User: What surface does this minibinder cover on its target, a putative auto-transporter adhesin head GIN domain-containing protein from Bacteroidales?

Target: MKKTVAFMLMLAAVLPALAQERTYRLDVGRFDKIKITDNVNVVYRSVPDSTGMAVFTGAEEFANAFIFTNSKGKLRIQVNTEDVNNPALPVLYVYSDYLTEIENSSEFTATVCNTIAVPAFTAKQIGNGRIIAEDIQTGNAEAHLATGKGTIILTGKADKATFKMVGTGLIEAEGLEAMAVKCSILGTGDITCWPVKKLDVRGIGTTKIQYKGNPEIKKVGGGKVLPLE

Starting binder: MKTYTTEFYVKNKKGVEYKIVIEIPYDPDYDDDDDDDGIRYPVDIYNVKSGELVLEAELKSFDQLMDLIDKIENSEDKGGADLLN

Predicted structure:
């Protein structure tokens, strides 16, 4: 009985020292474009007072987990070789005034939220990861699924939207109200969209495009173009 | 380095079937600021019936890729020799 109580107290005293976390704030410089090349969950926010800040919370072992390169306002995000496959890797938050481009070749999620209006916004997914861009306001929106089984989710408003896909992925843009939508799709992937006035489709392969609204439709090539139910 | 492969089939106006193979390399260290979309599209096109490679190209953009596929669909060439003129 007495030995059992002492053992439990000794184990409890050790555990708090092993779980210490810190918040790291790094200056990565002003940027309007992001390129993610290693597996990390990234959240972008437009917060002008925090322009060029990167923030994460994690154990001390992750203090040097992220590698940032800023070349002419394009922020490249990499993970240190020692940490690149660690499941405990923290979520990375990055901040600037505005964002015009995000490229994700990670298999994890890149999220763009709390944004301000920009003349053009491009999301490019390479491979099997995901990009979520919420409440985008832009003249020209572009989503490009370059290969693989990735997903791009767009919501907001655009004057024009251009969707390009090679592979078997998914563009979910039924929440993006766009005056004109152009889809070019190659392979077996799917697009959902919301074209208010015009929908132009070029499709080759076993593809499916579903739209809401009542646009004027121009279709060239194979695949299915159906109302979204 | 990983590659992502997309394969599909296209028939021209004469009913000749082609197999189009696109192998896009994944290189996380690649940094090319001058590319149109940052991706090259290496394309191999085979005549399905004969099994022969009729075209091998590396395209610089998604639009060039779509234009090549349109040329194949609208071609009347029995062997694919005129696909790029």
């Amino acid at each position: 009985m007495k030995k059992t109580v002492a053992f439990m107290l000794m184990l409890a005293a050790v555990l708090p020292a092993l779980a210490q976390e810190r918040t790291y704030r790094l200056d990565v410089g002003r940027f309007d474009k992001i390129k993610i090349t290693d597996n990390v969950n990234v959240v972008y926010r437009s917060v002008p007072d925090s322009t060029g800040m990167a923030v994460f919370t994690g154990a001390e072992e992750f203090a040097n987990a992220f590698i940032f390169t800023n070349s002419k306002g394009k922020l490249r995000i990499q993970v240190n070789t020692e940490d690149v496959n660690n499941p405990a890797l923290p979520v990375l938050y990055v901040y600037s005034d505005y964002l015009t481009e995000i490229e994700n070749s990670s298999e994890f999620t890149a999220t763009v939220c709390n944004t301000i209006a920009v003349p053009a916004f491009t999301a490019k997914q390479i491979g099997n990861g995901r990009i979520i861009a919420e409440d985008i306001q832009t003249g020209n929106a572009e989503a490009h699924l370059a290969t693989g089984k990735g997903t791009i989710i767009l919501t907001g408003k655009a004057d024009k939207a251009t969707f390009k896909m090679v592979g078997t992925g998914l563009i979910e843009a039924e929440g993006l109200e766009a005056m004109a939508v152009k889809c070019s799709i190659l392979g077996t992937g799917d697009i959902t969209c919301w074209p208010v006035k015009k929908l132009d489709v070029r499709g080759i392969g076993t593809t499916k495009i579903q739209y809401k609204g009542n646009p004027e439709i121009k279709k060239v090539g194979g695949g299915k173009v159906l109302p979204l139910e | 380095m990983k590659t992502y492969t997309t394969e599909f089939y296209v028939k021209n106006k004469k009913g000749v079937e082609y197999k189009i193979v696109i192998e896009i390399p994944y290189d996380p260290d690649y940094d090319d600021d001058d590319d149109d979309d940052g991706i090259r599209y290496p394309v191999d096109i085979y005549n399905v019936k004969s099994g022969e490679l009729v075209l091998e190209a590396e395209l610089k953009s998604f639009d060039q890729l779509m234009d090549l596929i349109d040329k194949i669909e609208n071609s009347e060439d029995k062997g694919g020799a005129d696909l790029l003129n």

Advisor: It covers a face of strands and adjoining loops. The target's Ile126, Ala146, Val166, Leu186 and Ile204 form a nonpolar stretch, accompanied by the charged Lys35, Arg76, Lys124, Lys164 and Arg202. The binder meets this face with strands, an acidic loop and a helix. All structures and binding effects here are predictions, with no binder made or tested.

User: With the starting binder as the parent sequence, what do Met66 to Phe and Asp70 to Glu do in the helix?

Advisor: Predicted binding is weaker. In the parent, Met66 rests against the target's Leu186 and Arg202, and Asp70 forms a salt bridge with that arginine. The variant cannot be placed reliably, so its contacts cannot tell us which substitution is responsible.

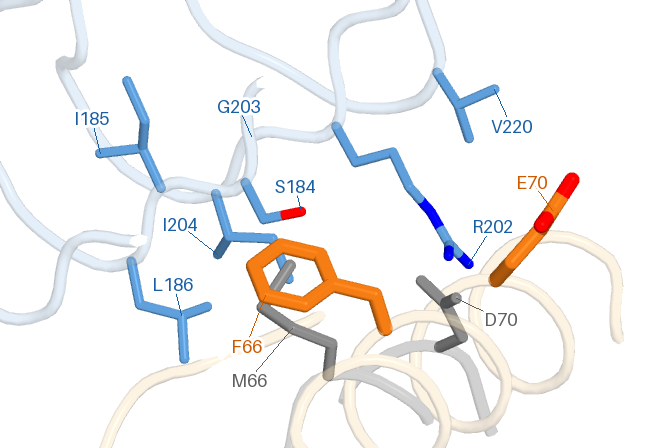
Met66 to Phe and Asp70 to Glu near target Leu186 and Arg202, with old side chains gray, new ones orange and target residues blue. In every panel, a dashed line is a polar contact in that particular model; a bond that most other predictions lack is treated as absent in the text.

User: What about Thr6 to Ile in the first strand, with Phe62 to Asp in the helix?

Advisor: The pair is computed to be unfavorable. Thr6 normally touches target Val166 and Gly167, while Phe62 covers Lys164, Val166 and Ser184. The new binding geometry is uncertain, but a carboxylate is probably a poor replacement for a ring lying over valine.

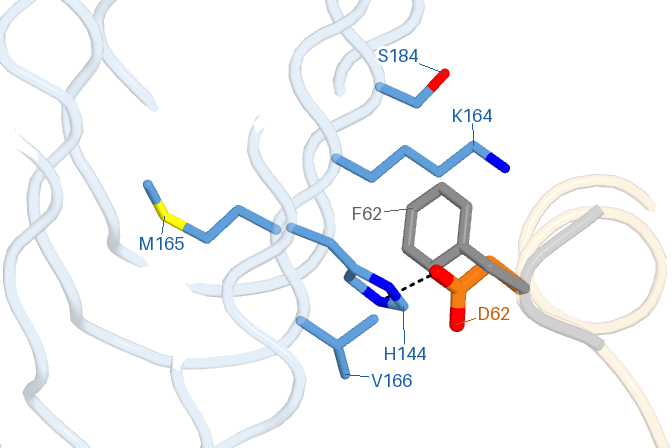
Phe62 to Asp beside target Lys164, Val166 and Ser184.

User: And the helix neighbors Met66 to Asp and Asp67 to Gly?

Advisor: Predicted binding is much weaker, and no dependable arrangement emerges. Asp67 only grazes target Arg202 in the parent. Aspartate at 66 plausibly forfeits the nonpolar contact with target Leu186, and glycine may loosen the helix.

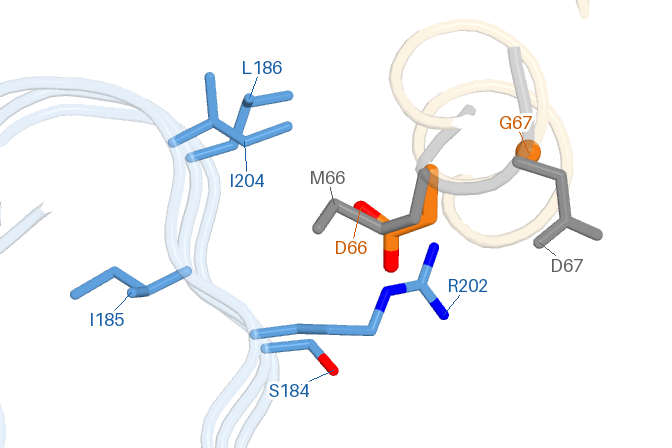
Met66 to Asp and Asp67 to Gly, overlaid on the parent's pose near target Leu186 and Arg202.

User: How does Tyr26 to Arg in the second strand fare with Phe62 to Asn?

Advisor: It is inferior by the score. The parent's Tyr26 hydrogen-bonds to the backbone of target Thr37 and leans on Ser105. Exchanging two interface rings for polar side chains may cost packing, though the model is too uncertain to show how.

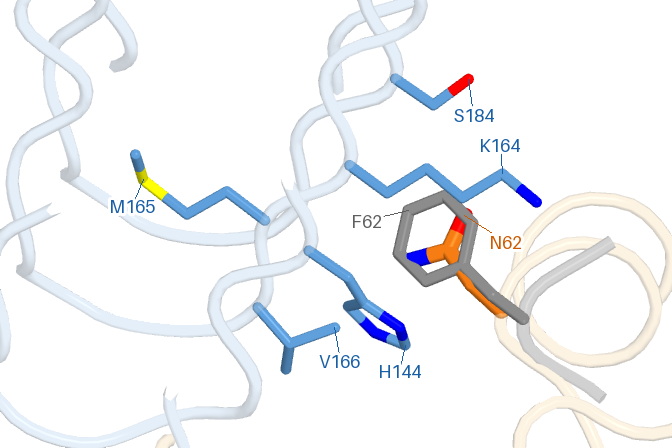
Phe62 to Asn near target His144, Lys164 and Val166.

User: What follows from Phe8 to Tyr in the first strand and Asp63 to Asn in the helix?

Advisor: Predicted binding is essentially unchanged, although the binder sits differently. Phe8 contacts target Leu186 and Ile204, whereas Tyr8 contacts Ile204, Gly221 and Gly222 and hydrogen-bonds to the Gly222 backbone. Position 63 gains a hydrogen bond to target Arg202. These bonds bring no net benefit, and the parent sequence stays.

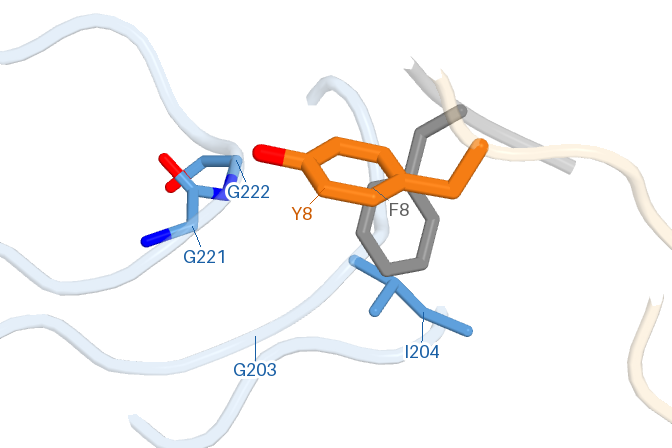
Phe8 to Tyr near target Ile204 and Gly222, with the parent overlaid on the new pose.

User: What about Ile22 to Leu in the second strand, plus Met66 to Gln?

Advisor: Predicted binding is reduced, with no trustworthy placement. Ile22 lies at the edge of contact with target Val166 and Leu186. Glutamine has roughly methionine's length, but its polar amide may suit Leu186 less well. Either substitution could contribute.

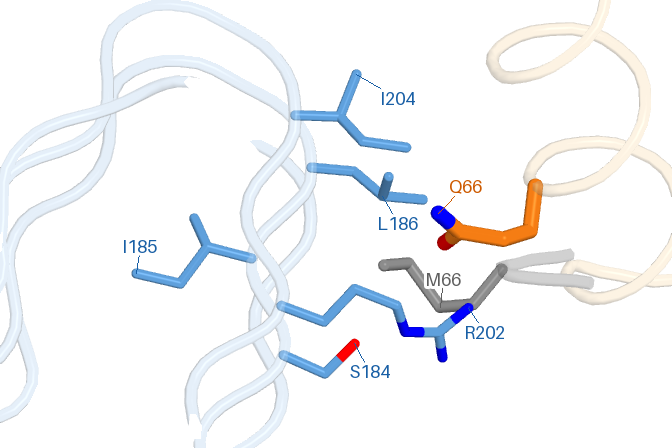
Met66 to Gln beside target Leu186 and Arg202.

User: And Ile39 to Leu in the loop, with Pro42 to Asn and Asn47 to Asp in the third strand?

Advisor: Predicted binding is stronger. Position 39 moves from target Ile126 and Ala146 to Lys124, while the binder's Tyr4 picks up Ile126. Positions 42 and 47 have no lasting target contact before or after, so any effect of theirs is probably indirect. No single substitution can be credited, and all three enter the parent sequence.

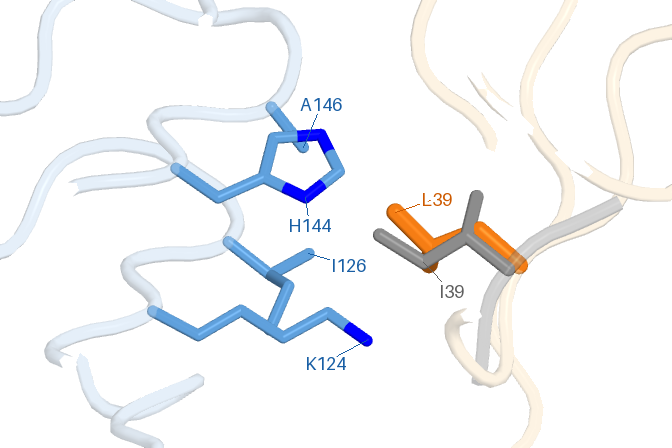
Ile39 to Leu among target Lys124, Ile126 and Ala146.

User: On that parent, what do Leu39 to Val, Phe62 to Leu and Met66 to Asp do?

Advisor: They are computed to be strongly unfavorable, and the binder's position becomes uncertain. Smaller side chains may reach target Lys124 and Val166 less well, while aspartate again puts a charge where methionine meets Leu186.

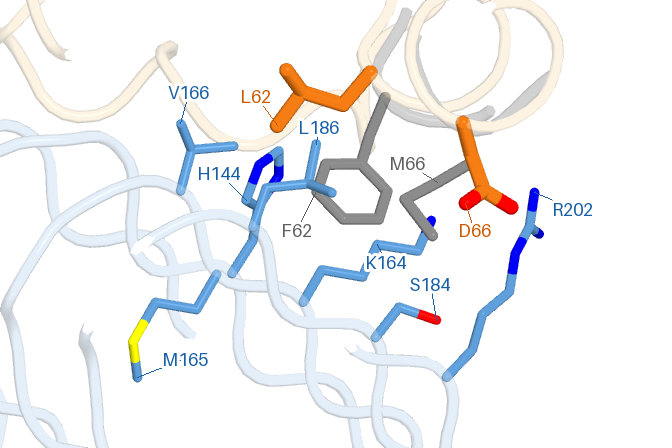
Phe62 to Leu and Met66 to Asp, overlaid on the parent's pose near target Val166 and Leu186.

User: How about the strand substitutions Tyr9 to Val, Ile22 to Val and Tyr26 to Lys?

Advisor: This variant is inferior by the score. Position 9 stays out of the interface, and Val22 settles against target Val166. In this parent, Tyr26 hydrogen-bonds to target Glu103 and touches Ser105 and Ile126, but lysine keeps only Ser105. The binder's Leu39 also loses target Lys124. The missing ring is a plausible cause.

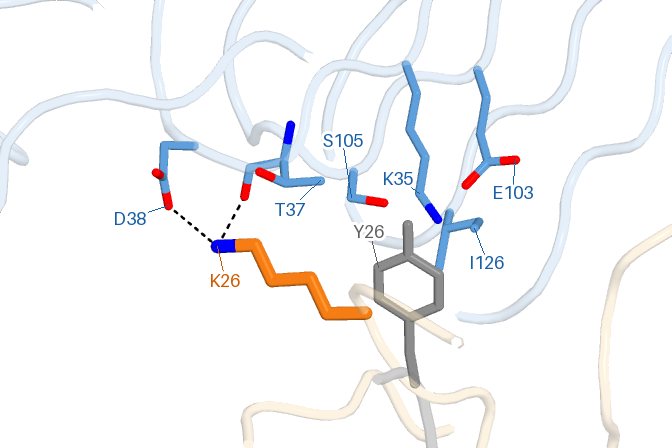
Tyr26 to Lys near target Glu103, Ser105 and Ile126.

User: What happens with Ile22 to Lys and Asp67 to Glu?

Advisor: Predicted binding is greatly reduced. Lys22 hydrogen-bonds to the backbone of target Ala146 and lies against Val166, while Glu67 has no stable partner. The binder's Glu73 gains a salt bridge to target Arg202, but its Thr6 loses Gly167 and its Asp32 loses a bridge to Lys74. Burying lysine in nonpolar surroundings may cost more than the new bonds repay.

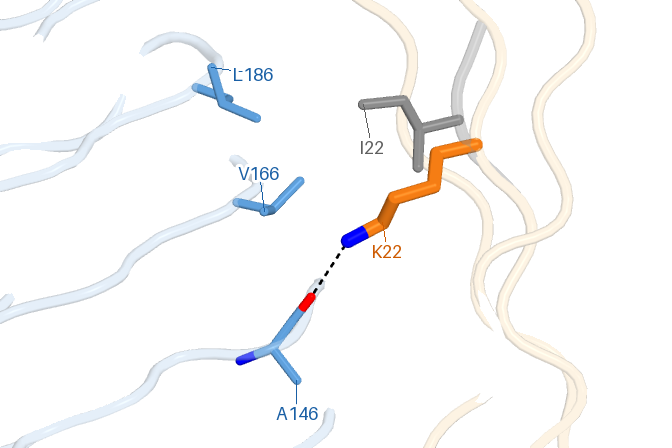
Ile22 to Lys beside target Ala146, Val166 and Leu186.

User: And Pro28 to Lys in the loop, Tyr41 to Gln in the third strand, and Asp70 to Glu?

Advisor: Together they are computed to be unfavorable. Lys28 keeps target Thr37 and pairs with target Asp38, but proline's backbone hydrogen bonds to Lys35 and Arg76 disappear. Gln41 gives up faint contacts with target His144 and Val166, and Glu70 preserves the Arg202 bridge. Despite added packing elsewhere, the binder's Asp29 loses target Arg76 and its Asp37 loses His144, suggesting that proline helps shape the loop.

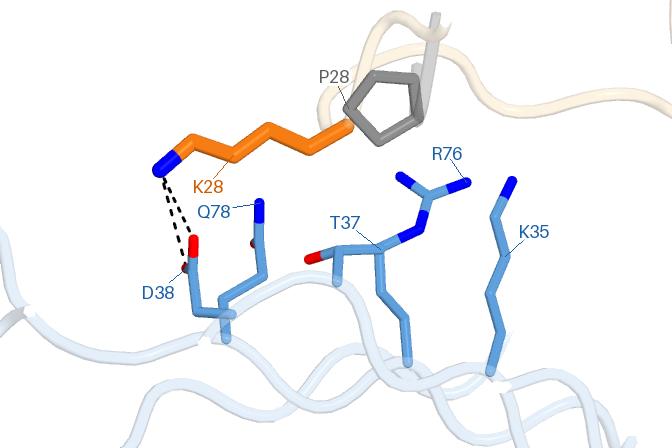
Pro28 to Lys near target Thr37, Asp38 and Arg76.

User: What does Met66 to Phe do alongside Glu73 to Tyr, farther along the helix?

Advisor: Predicted binding is improved. Phe66 loses methionine's backbone hydrogen bond to target Arg202 but spreads across Ser184, Leu186, Arg202 and Ile204. Tyr73 covers target Ile204, which glutamate hardly reaches, and Gly221. The binder's Val10, Ile22 and Ile24 gain packing too, although Leu39 leaves target Lys124.

Broader nonpolar coverage probably explains the gain. Since Phe66 is also part of an unfavorable pair with Glu70, the accompanying substitution evidently matters. Phe66 and Tyr73 both join the parent sequence.

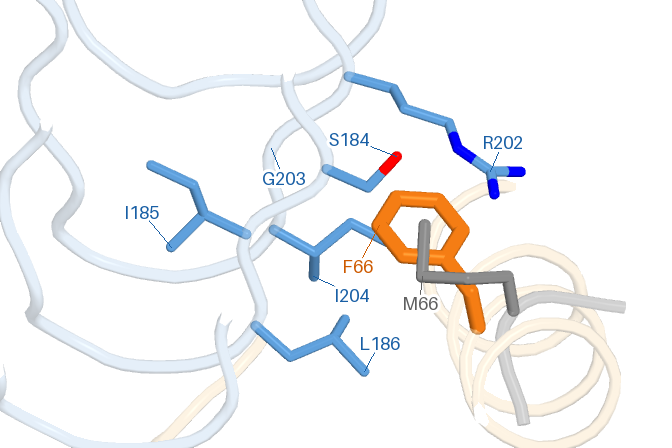
Met66 to Phe beside target Ser184, Leu186, Arg202 and Ile204.

User: What about Asp37 to Gly and Ser50 to Thr in loops, with Ile69 to Leu in the helix?

Advisor: The variant is about level by the score and is not kept. Leu69 covers target Leu186 and Ile204 as isoleucine does, and position 50 stays off the target. Gly37 loses target His144 and a backbone hydrogen bond to Lys124, but the binder's Asp36 takes over that bond, perhaps compensating. Other contacts are both gained and lost.

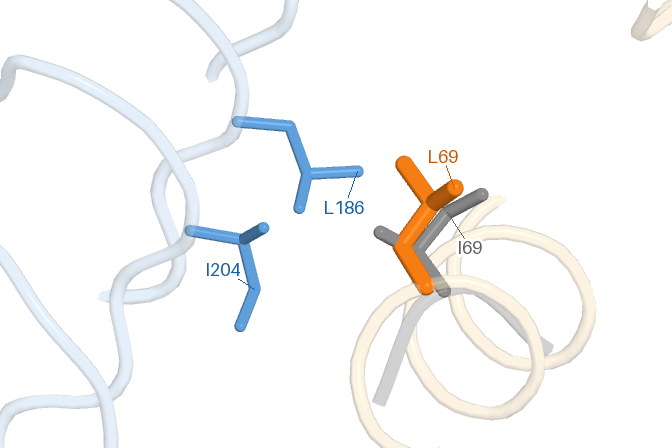
Ile69 to Leu against target Leu186 and Ile204.

User: And Asp37 to Gly with Ala57 to Val in the fourth strand and Glu76 to Lys in a loop?

Advisor: Predicted binding is about the same, so the parent stands. Gly37 only brushes target Lys124, and the binder's Asp36 again supplies the backbone bond. Positions 57 and 76 make no persistent target contact in either form.

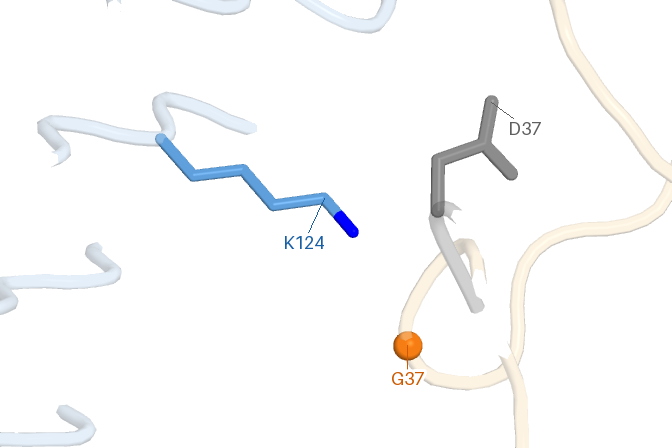
Asp37 to Gly near target Lys124, with the parent overlaid on the new pose.

User: How do Asp32 to Ser in the acidic loop, Ser50 to Thr and Tyr73 to Phe fare?

Advisor: They are computed to be roughly neutral and are not carried forward. Ser32 drops a marginal contact with target Lys74, and Thr50 has no partner. Phe73 retains target Ile204 and Gly221, suggesting that the ring matters more than the hydroxyl.

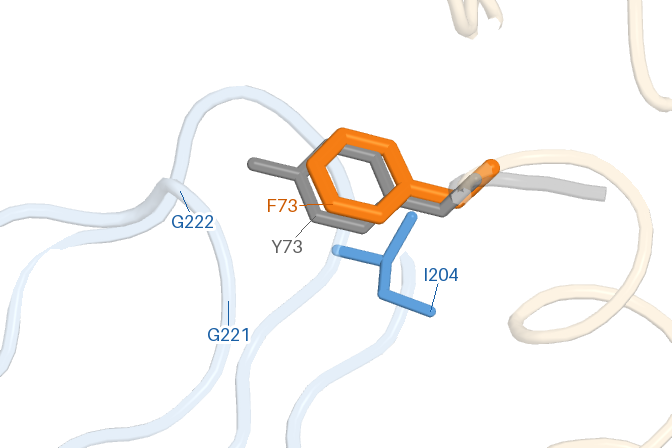
Tyr73 to Phe beside target Ile204 and Gly221.

User: What comes of Tyr26 to Ser, Asp32 to Lys and Phe66 to Pro?

Advisor: Predicted binding is far weaker. Ser26 loses target Glu103, Ser105 and Ile126, Lys32 finds no steady partner, and Pro66 merely skims Ser184 and Arg202. The binder shifts, with its Phe8 leaving target Ile204. Removing both rings probably sacrifices packing, and proline may also distort the helix.

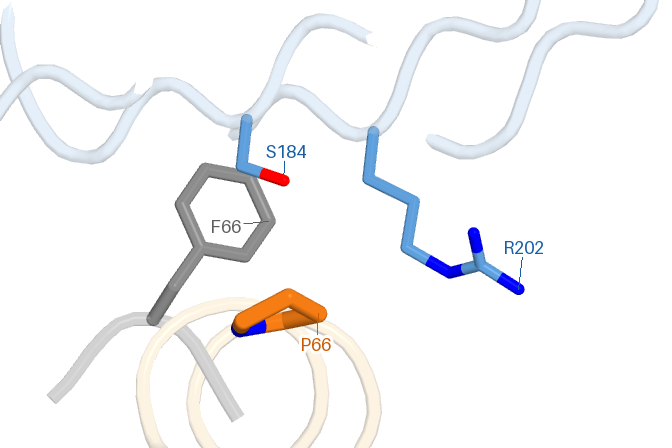
Phe66 to Pro near target Ser184 and Arg202, with the parent overlaid on the new pose.

User: And Phe8 to Asn, Pro28 to Leu and Phe62 to Val?

Advisor: That variant is markedly inferior by the score. Asn8 keeps target Leu186 and Ile204 but loses Gly187 and Gly205. Leu28 lets go of target Thr37 and Arg76. Val62 touches target His144 and Lys164, giving up Met165, Val166 and Ser184. The binder shifts, plausibly because several anchors change at once.

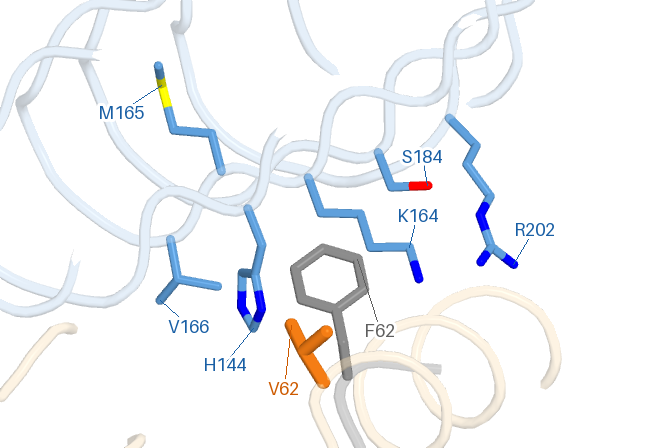
Phe62 to Val near target His144, Lys164 and Val166.

User: Which design is best overall, and what does this target want from a binder?

Advisor: The best carries Ile39 to Leu, Pro42 to Asn, Asn47 to Asp, Met66 to Phe and Glu73 to Tyr. Its predicted binding is far stronger than the starting binder's, and its interface is modelled with confidence.

Final binder: MKTYTTEFYVKNKKGVEYKIVIEIPYDPDYDDDDDDDGLRYNVDIYDVKSGELVLEAELKSFDQLFDLIDKIYNSEDKGGADLLN

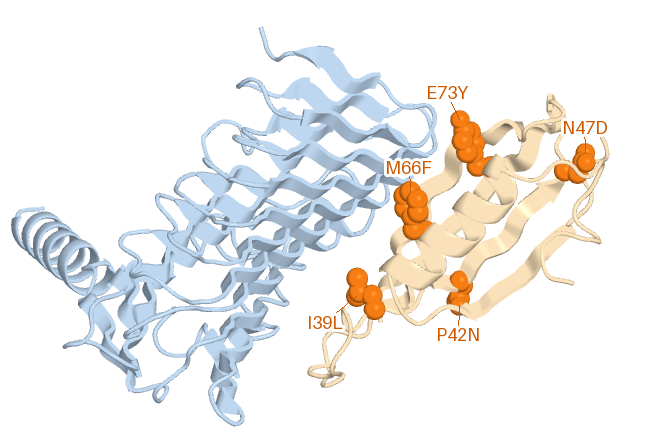
The final complex, with the target pale blue, the binder pale orange and side chains that differ from the start as orange spheres.

The predictions favor broad nonpolar coverage of the target's Val166, Leu186 and Ile204. The binder supplies it with aromatic rings at 8, 62, 66 and 73, supported by aliphatic side chains at 10, 22, 65 and 69. Either Tyr or Phe appears to serve at 73, and either Ile or Leu at 69.

On the more polar side, they favor keeping the binder's Tyr26 against target Glu103 and Ile126, and its Pro28 and Asp29 beside target Arg76. Binder positions 37, 50, 57 and 76 appear tolerant of the substitutions tried.

Because the substitutions come in groups, lessons about single positions are inferences. With that limit, the predictions argue against lysine at 22, smaller or polar replacements at 62, polar residues or proline at 66, and giving up Tyr26 or Pro28.